Nanobody substitutions against the ribonuclease P protein component, variant by variant

The target is the ribonuclease P protein component from a member of the Planctomycetota, and the binder is a nanobody. Residues are numbered sequentially along each chain shown, not by an antibody scheme.

Target: MNSPRHPLKFPKMLRVRSRLDFAAVYERGVRVSDGCLSLVVLPNDRPTSRLGLAVSKRCGNAVCRNRLKRRLREVFRQSRADLPMGLDLVVQPRADTPLKLDALRQSLISLAKRAARKLAARSREQQAESATGGDSIAGGAS

Starting nanobody: QVQLVESGGGLVQAGGSLRLSCAASGSFPSNAPMGWYRQAPGKQRELVAAINYRGTTYYADSVKGRFTLSRDNAKNTVYLQMNSLKPEDTAVYYCNVSRYGNYWGQGTQVTVSS

The predicted pose of the binder on its target:
């Protein structure tokens, strides 16, 4: 029986939760990075985007890592209107990333949009190759 | 080139209902999620509801149980049924098609008087 202690702010529907989901993103996702964050991004079958966090020990001790996780969750929640929909976003902050919300927000939004463009280009290329080679309308495989 | 045509906004008394619609046309991935955002004066734009091609929905906590989002895939149209409207629902409502591109309607005003 699930008790909703925190779901009004950050429901479990908005989190990349399972090891299988993380594995799928790492295996098939596109990668983007800047000086603050590294993202791996994969389309999902949901109406909204989801956040996964991978904060390495290089980002500091447990207190520092937990603070960074809280800030990234807050940034994601506040940025949902500016983020693409329907993507699983696995976010890996770099070891020296700043803790300021504005810097994290700008990086997350910029990288998510860049990843979306990469995914769109990959999808069009796969569809064009299938259509050109066989002129298949039923949807393609690469 | 994506066009989003919104309709259904207006002025309504608290407790009343409105139905918004948004028809999408043009070159966009047909499986992209569609949704409604809103922006009240002085506030950040927020996601209200979203629906994917299969009909799976998401609702913000502030509207759950009052708003219902549905999708007609043949017409690429989404409908937001808004019941039990409250003054805090007053905002400009924007239709969005997102994932690979980011396409917005011009917005439709919803005003809920107390």
């Amino acid at each position: 029986m699930n008790s909703p202690r925190h779901p009004l702010k950050f429901p479990k529907m908005l989190r990349v939760r399972s090891r299988l989901d993380f594995a799928a993103v790492y295996e098939r996702g596109v990668r983007v990075s800047d000086g603050c964050l590294s993202l791996v991004v994969l389309p999902n079958d949901r109406p909204t985007s989801r956040l996964g966090l991978a904060v390495s020990k290089r980002c500091g001790n447990a207190v520092c890592r937990n603070r960074l996780k809280r800030r990234l969750r807050e940034v994601f929640r506040q940025s949902r209107a500016d983020l693409p929909m329907g993507l699983d976003l696995v976010v890996q902050p770099r070891a020296d990333t700043p803790l300021k919300l504005d810097a994290l927000r700008q990086s997350l939004i910029s990288l998510a949009k860049r990843a979306a463009r990469k995914l769109a280009a990959r999808s069009r290329e796969q569809q064009a190759e299938s259509a050109t080679g066989g002129d298949s309308i039923a949807g393609g495989a690469s | 080139q994506v066009q989003l045509v919104e309709s259904g906004g207006g002025l309504v008394q608290a407790g009343g209902s409105l139905r918004l619609s948004c028809a999408a046309s043009g070159s966009f991935p047909s499986n992209a999620p569609m949704g409604w955002y809103r922006q009240a004066p002085g506030k950040q734009r927020e996601l209200v509801a979203a629906i994917n091609y299969r009909g799976t929905t998401y609702y913000a906590d502030s509207v759950k149980g009052r708003f219902t989002l549905s999708r007609d895939n043949a017409k690429n149209t989404v409908y937001l049924q808004m019941n039990s409207l409250k003054p805090e629902d007053t905002a400009v409502y924007y239709c969005n098609v997102s994932r690979y591109g980011n396409y917005w309607g011009q917005g439709t005003q919803v005003t809920v008087s107390s």

All the structures and all the binding outcomes discussed here were computed, and none of them was measured.

The first variant combined N52Q/Y58D, both in CDR2, on the starting nanobody. Note: this pair was expected to weaken the complex with the target by a large margin, so the template stayed as it was. In the template, the binder's Asn52 hydrogen-bonded to the backbone of target Asp45 and packed against Arg46 and Pro47. The binder's Tyr58 packed against target Thr48 and Arg80 and hydrogen-bonded to Arg80. The variant had no reliably modelled pose, so its new contacts can't be read. A plausible factor is that Asp58 gave up an aromatic ring, but the two substitutions weren't separated.

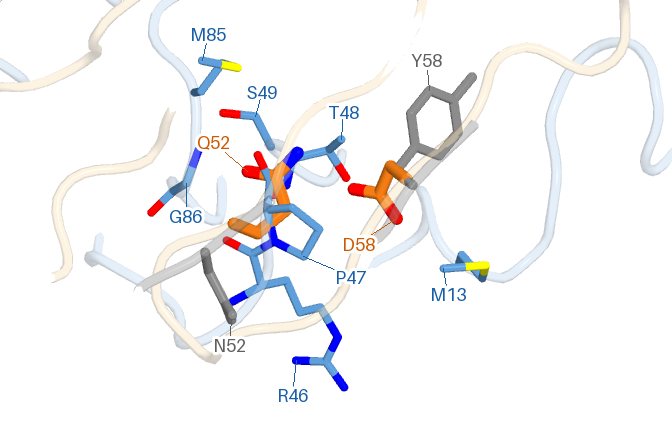
N52Q/Y58D laid onto the earlier design's pose, with the old side chains in gray, the new ones in orange and target residues including Arg46, Pro47 and Thr48 in blue. Each close-up shows one of several predicted models, with close polar atoms joined by dashes; the discussion ignores those that don't recur across predictions.

Next came R54K/T56P, also in CDR2. In silico, this pair should have lowered affinity for the target, and the template was kept. The binder's Arg54 had formed a salt bridge with target Asp45, while Thr56 had packed on Pro47. Lys54 kept the positive charge but held no lasting contact with the target, and Pro56 only grazed Pro47. Losing both contacts probably contributed, though the pair doesn't show which substitution mattered more.

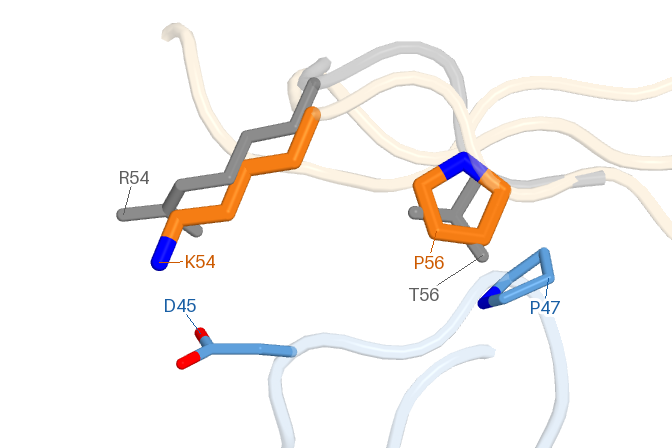
R54K/T56P in CDR2, drawn with target residues Asp45 and Pro47.

The third variant was P33I/N52T, joining a CDR1 position to a CDR2 position. It left the binder a much stronger binder by prediction, and it became the new template. Ile33 packed on target Pro47 and Met85, just as Pro33 had. Thr52 still packed on Arg46 and Pro47 but lost Asn52's hydrogen bond to the backbone of Asp45. Elsewhere, the binder's Ala50 gained packing on Met85 and Arg99 gained packing on Gly86, while Arg54 lost its salt bridge with Asp45. The likely gain was a better apolar fit around Pro47 and Met85, worth more than the polar contacts given up. Credit can't be divided between the two substitutions.

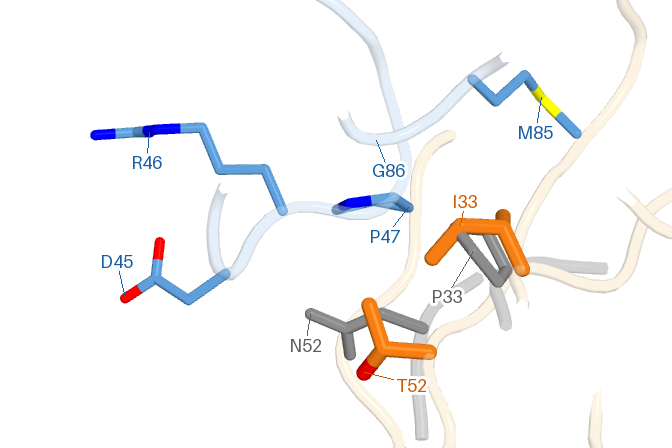
P33I/N52T, drawn with target residues Asp45, Arg46, Pro47, Met85 and Gly86.

On that new template, Y100E changed a CDR3 residue. Note: Y100E was expected to weaken the complex with the target severely, so it was not carried forward. The binder's Tyr100 had packed on target Leu119 and Ala120, an apolar stretch of helix. Glu100 kept only the contact with Ala120. Swapping an aromatic ring for a charged side chain suits such a surface poorly, which is the probable reason.

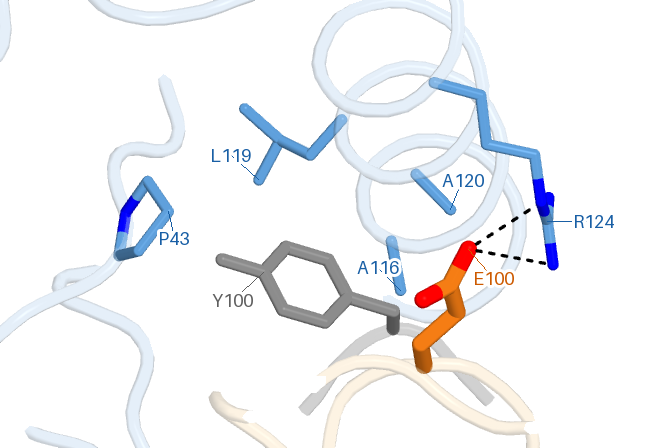
Y100E in CDR3, drawn with target residues Pro43, Ala116, Leu119, Ala120 and Arg124.

A50M then placed a larger side chain in CDR2. In silico, A50M should have lowered affinity for the target, and the template held. The binder's Ala50 had packed on target Met85. Met50 kept that contact and added Pro47, but the neighbouring binder residues Tyr37 and Leu47 both lost their packing on Met85. The extra bulk probably displaced as much as it added.

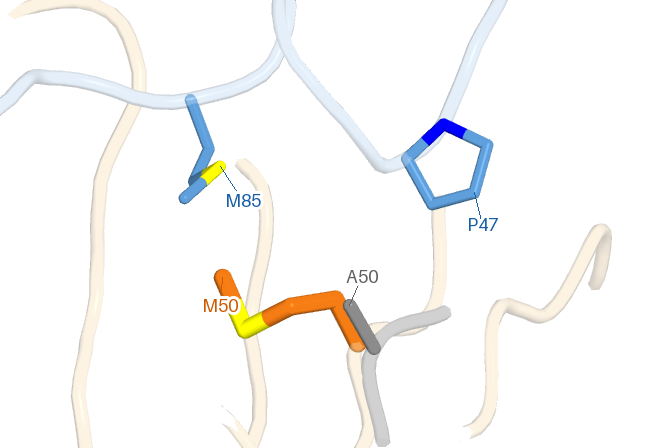
A50M in CDR2, drawn with target residues Pro47 and Met85.

The next variant, R99H, changed another CDR3 residue. It left the binder a weaker binder by prediction, so Arg99 remained in the template. That arginine had packed on target Pro43, Gly86 and Leu87, and its side chain had hydrogen-bonded to the backbone of Asn44 and Gly86. His99 kept no stable contact. The binder's Tyr100 picked up packing on Leu87 and Ala116, and Asn102 gained a hydrogen bond to the backbone of Leu83. Those gains apparently didn't make up for what the longer, charged arginine had supplied.

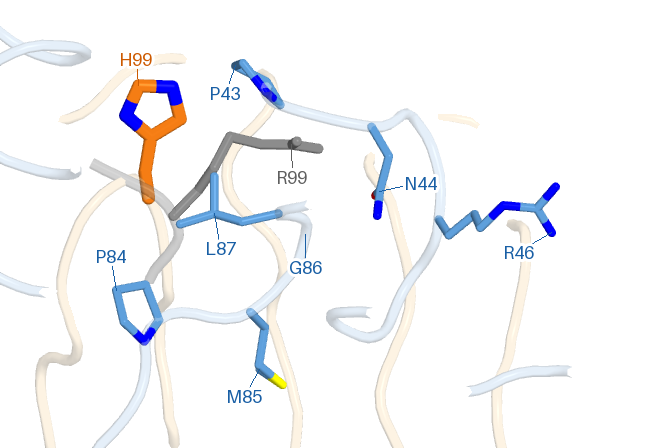
R99H in CDR3, drawn with target residues including Pro43, Asn44, Gly86 and Leu87.

R99L tested an apolar side chain at the same position. Note: R99L was expected to weaken the complex with the target by a wide margin, and the template was unchanged. Leu99 packed only on target Gly86, losing Pro43, Leu87 and both backbone hydrogen bonds. The binder's Arg54 regained its salt bridge with Asp45, yet the prediction was still poor. Leucine can't hydrogen-bond through its side chain, which probably explains much of the loss.

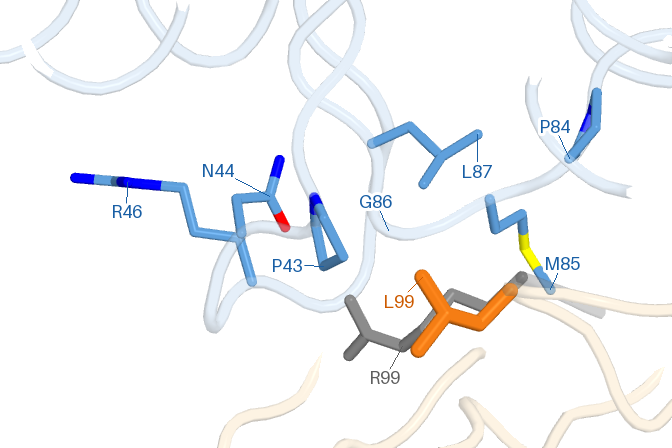
R99L in CDR3, drawn with target residues including Pro43, Asn44, Gly86 and Leu87.

S98E/R99F changed two adjacent CDR3 residues. In silico, this pair should have lowered affinity for the target greatly, and it was dropped. The binder's Ser98 had packed on target Met85 and hydrogen-bonded to its backbone, next to Arg99 with the contacts already described. The variant gave no dependable pose, so its replacement contacts are unknown. Removing the positive charge at 99 and adding a negative one at 98 may both have hurt, but this variant can't tell them apart.

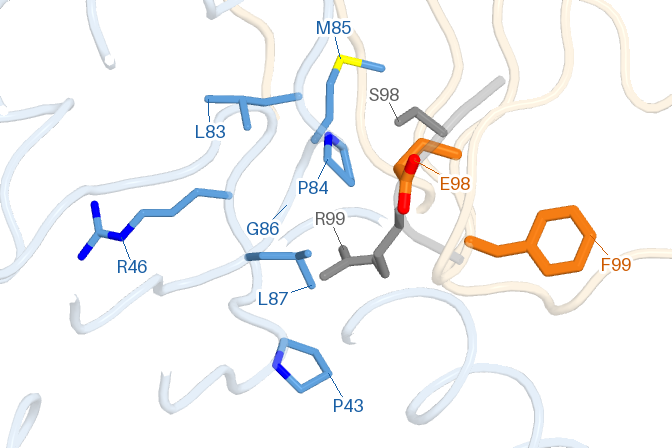
S98E/R99F in CDR3, drawn with target residues including Pro43, Leu83, Met85, Gly86 and Leu87.

R99Y/Y100V also changed neighbours in CDR3. It left the binder a far weaker binder by prediction, and the template stood. Tyr99 made no lasting contact with the target. Val100 packed on target Ala116 and Arg117 instead of Leu119 and Ala120. The binder's Asn102 gained a hydrogen bond to the backbone of Leu83, while Ala50 lost Met85. Loss of the arginine's contacts is a likely contributor, with the share due to Y100V unresolved.

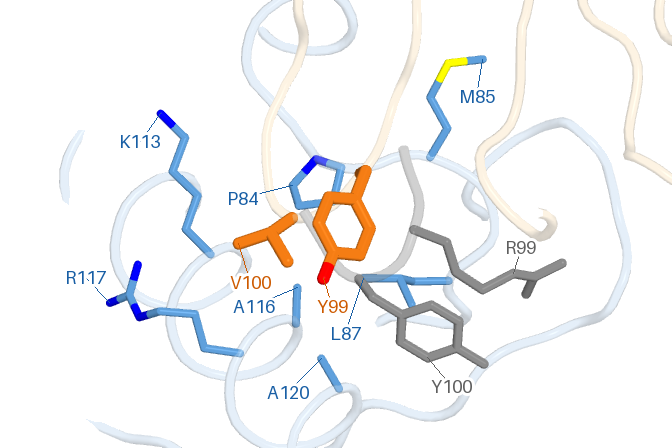
R99Y/Y100V in CDR3, drawn with target residues including Met85, Leu87, Ala116, Arg117 and Ala120.

N31D moved to CDR1. Note: N31D was expected to strengthen the complex with the target, a plain gain, and it joined Ile33 and Thr52 in the new template. The binder's Asn31 had made no stable contact, and Asp31 only brushed target Gly140 and Ala141. Contacts that faint don't explain the improvement. The added negative charge may suit a target rich in arginine and lysine, but no specific charge pairing was seen.

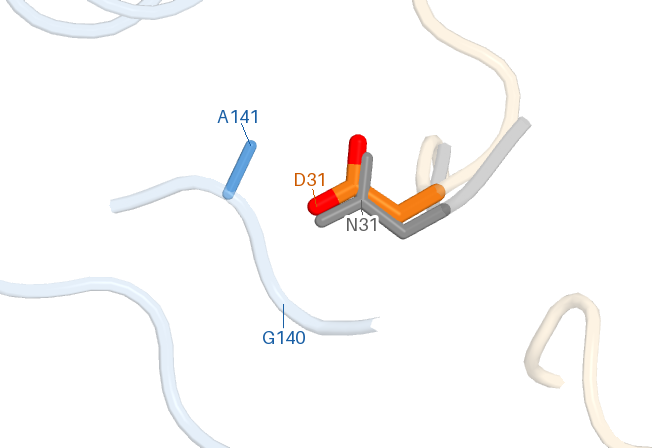
N31D in CDR1, drawn with target residues Gly140 and Ala141.

R99H/Y100F was built on this updated template. In silico, the pair should have lowered affinity for the target, so neither substitution was kept. His99 again lost all of Arg99's steady contacts. Phe100 packed on target Pro43, Ala116, Leu119 and Ala120, a broader set than Tyr100 had reached, and the binder's Asn102 gained a hydrogen bond to the backbone of Leu83. Wider aromatic packing apparently didn't offset the loss at 99. The effect of Y100F alone remains unknown.

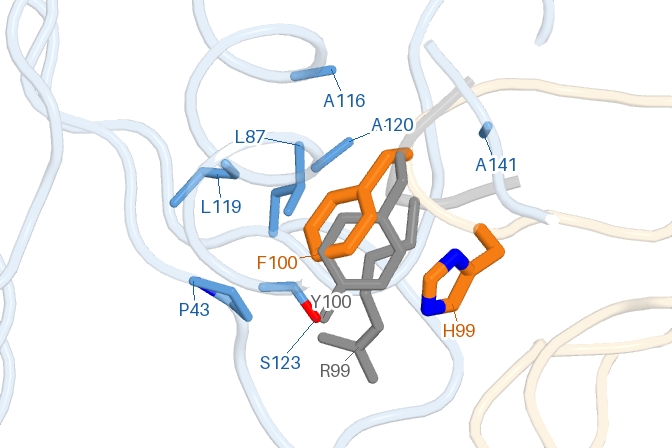
R99H/Y100F in CDR3, drawn with target residues including Pro43, Leu87, Ala116, Leu119 and Ala120.

I51W/R99Y paired a CDR2 substitution with one in CDR3. It left the binder a far weaker binder by prediction, and the template was retained. The binder's Ile51 had made only marginal contact with target Pro47, whereas Arg99 had its full set of contacts. The modelled pose was too uncertain to say what either new side chain touched. Loss of arginine's charge is a reasonable suspect, but the bulky Trp51 could also have contributed.

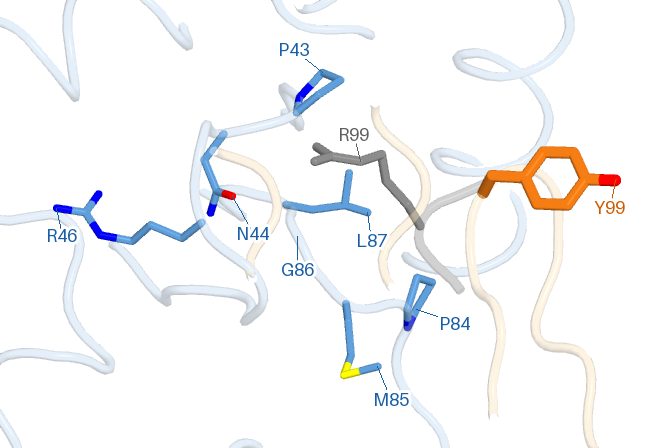
R99Y from this variant laid onto the earlier design's pose, drawn with target residues including Pro43, Asn44, Gly86 and Leu87.

R99F tested phenylalanine at 99 by itself. Note: R99F was expected to weaken the complex with the target heavily, and the template kept its arginine. Phe99 held no steady contact with the target, although the binder's Asn102 again gained a hydrogen bond to the backbone of Leu83. An aromatic ring without charge or hydrogen-bonding groups was probably a poor substitute for arginine here.

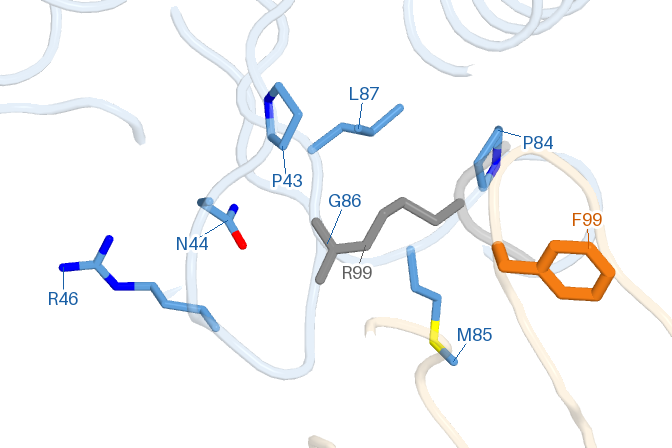
R99F in CDR3, drawn with target residues including Pro43, Asn44, Gly86 and Leu87.

R99K was the charge-preserving version. In silico, R99K should have lowered affinity for the target, and it was not adopted. Lys99 packed on target Pro43, Met85, Gly86 and Leu87 and kept the hydrogen bond to the backbone of Asn44, but lost the one to Gly86. The binder's Tyr37 and Ala50 also lost their packing on Met85. Positive charge alone was apparently not enough to replace arginine.

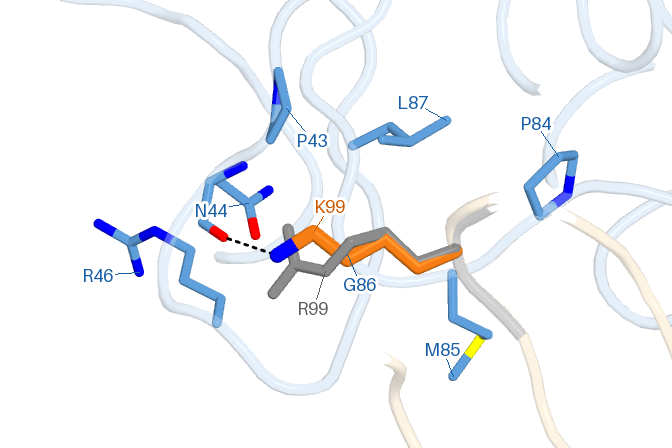
R99K in CDR3, drawn with target residues including Asn44, Met85, Gly86 and Leu87.

A50L/T52S returned to CDR2. It left the binder a weaker binder by prediction, and the template stayed put. Leu50 packed on target Pro47, Thr48 and Met85, more than Ala50 had touched. Ser52 only skimmed Pro47, whereas Thr52 had packed on Arg46 and Pro47. The binder's Tyr37 and Leu47 lost Met85, and Trp104 lost Ala81. Added bulk at 50 may again have disturbed its neighbours, though the smaller Ser52 could share the blame.

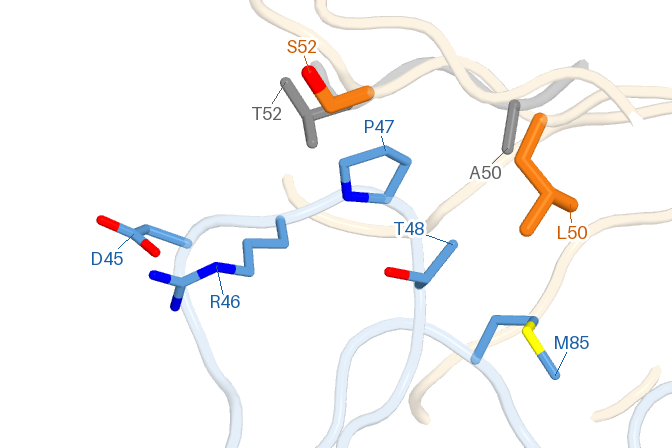
A50L/T52S in CDR2, drawn with target residues Asp45, Arg46, Pro47, Thr48 and Met85.

The best design overall was therefore the template carrying N31D/P33I/N52T, predicted to bind far more strongly than the starting nanobody.

Final nanobody: QVQLVESGGGLVQAGGSLRLSCAASGSFPSDAIMGWYRQAPGKQRELVAAITYRGTTYYADSVKGRFTLSRDNAKNTVYLQMNSLKPEDTAVYYCNVSRYGNYWGQGTQVTVSS

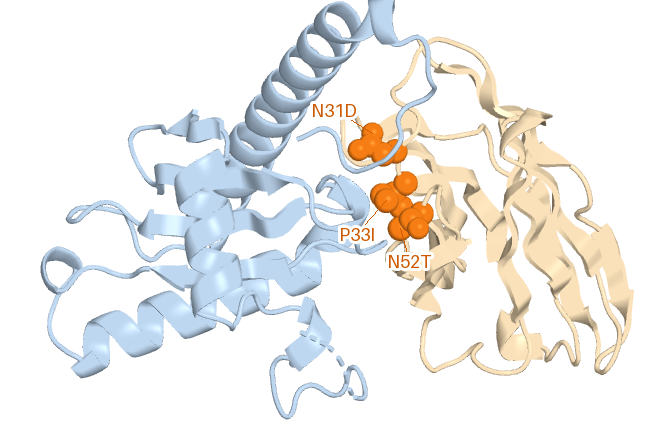
The whole final complex, with the target in pale blue, the binder in pale orange and the side chains that differ from the start as orange spheres.

So what does this target want from a binder? The predictions favor Arg99 most clearly. Every replacement tried there, alone or in company, was predicted to be worse, including lysine. The site seems to want a side chain that is long and positively charged, able to pack by Pro43 and Leu87 while hydrogen-bonding to the backbone of Asn44 and Gly86.

At 100, keep an aromatic side chain against Leu119 and Ala120 and avoid acid. Phenylalanine made good contacts but was never tested alone, and neither was valine. At 50, small alanine looks best, since larger side chains gained contacts of their own while costing neighbours theirs on Met85.

Around Pro47 and Met85, Ile33 with Thr52 is the favored combination, although their separate contributions are unknown. Asp31 is favored too, without a clear contact-based reason. Ser98 and Tyr58 are sensible to keep for their contacts, but the evidence against changing them comes only from paired substitutions. The Arg54 salt bridge with Asp45 looks dispensable: the template improved without it, and regaining it didn't rescue R99L.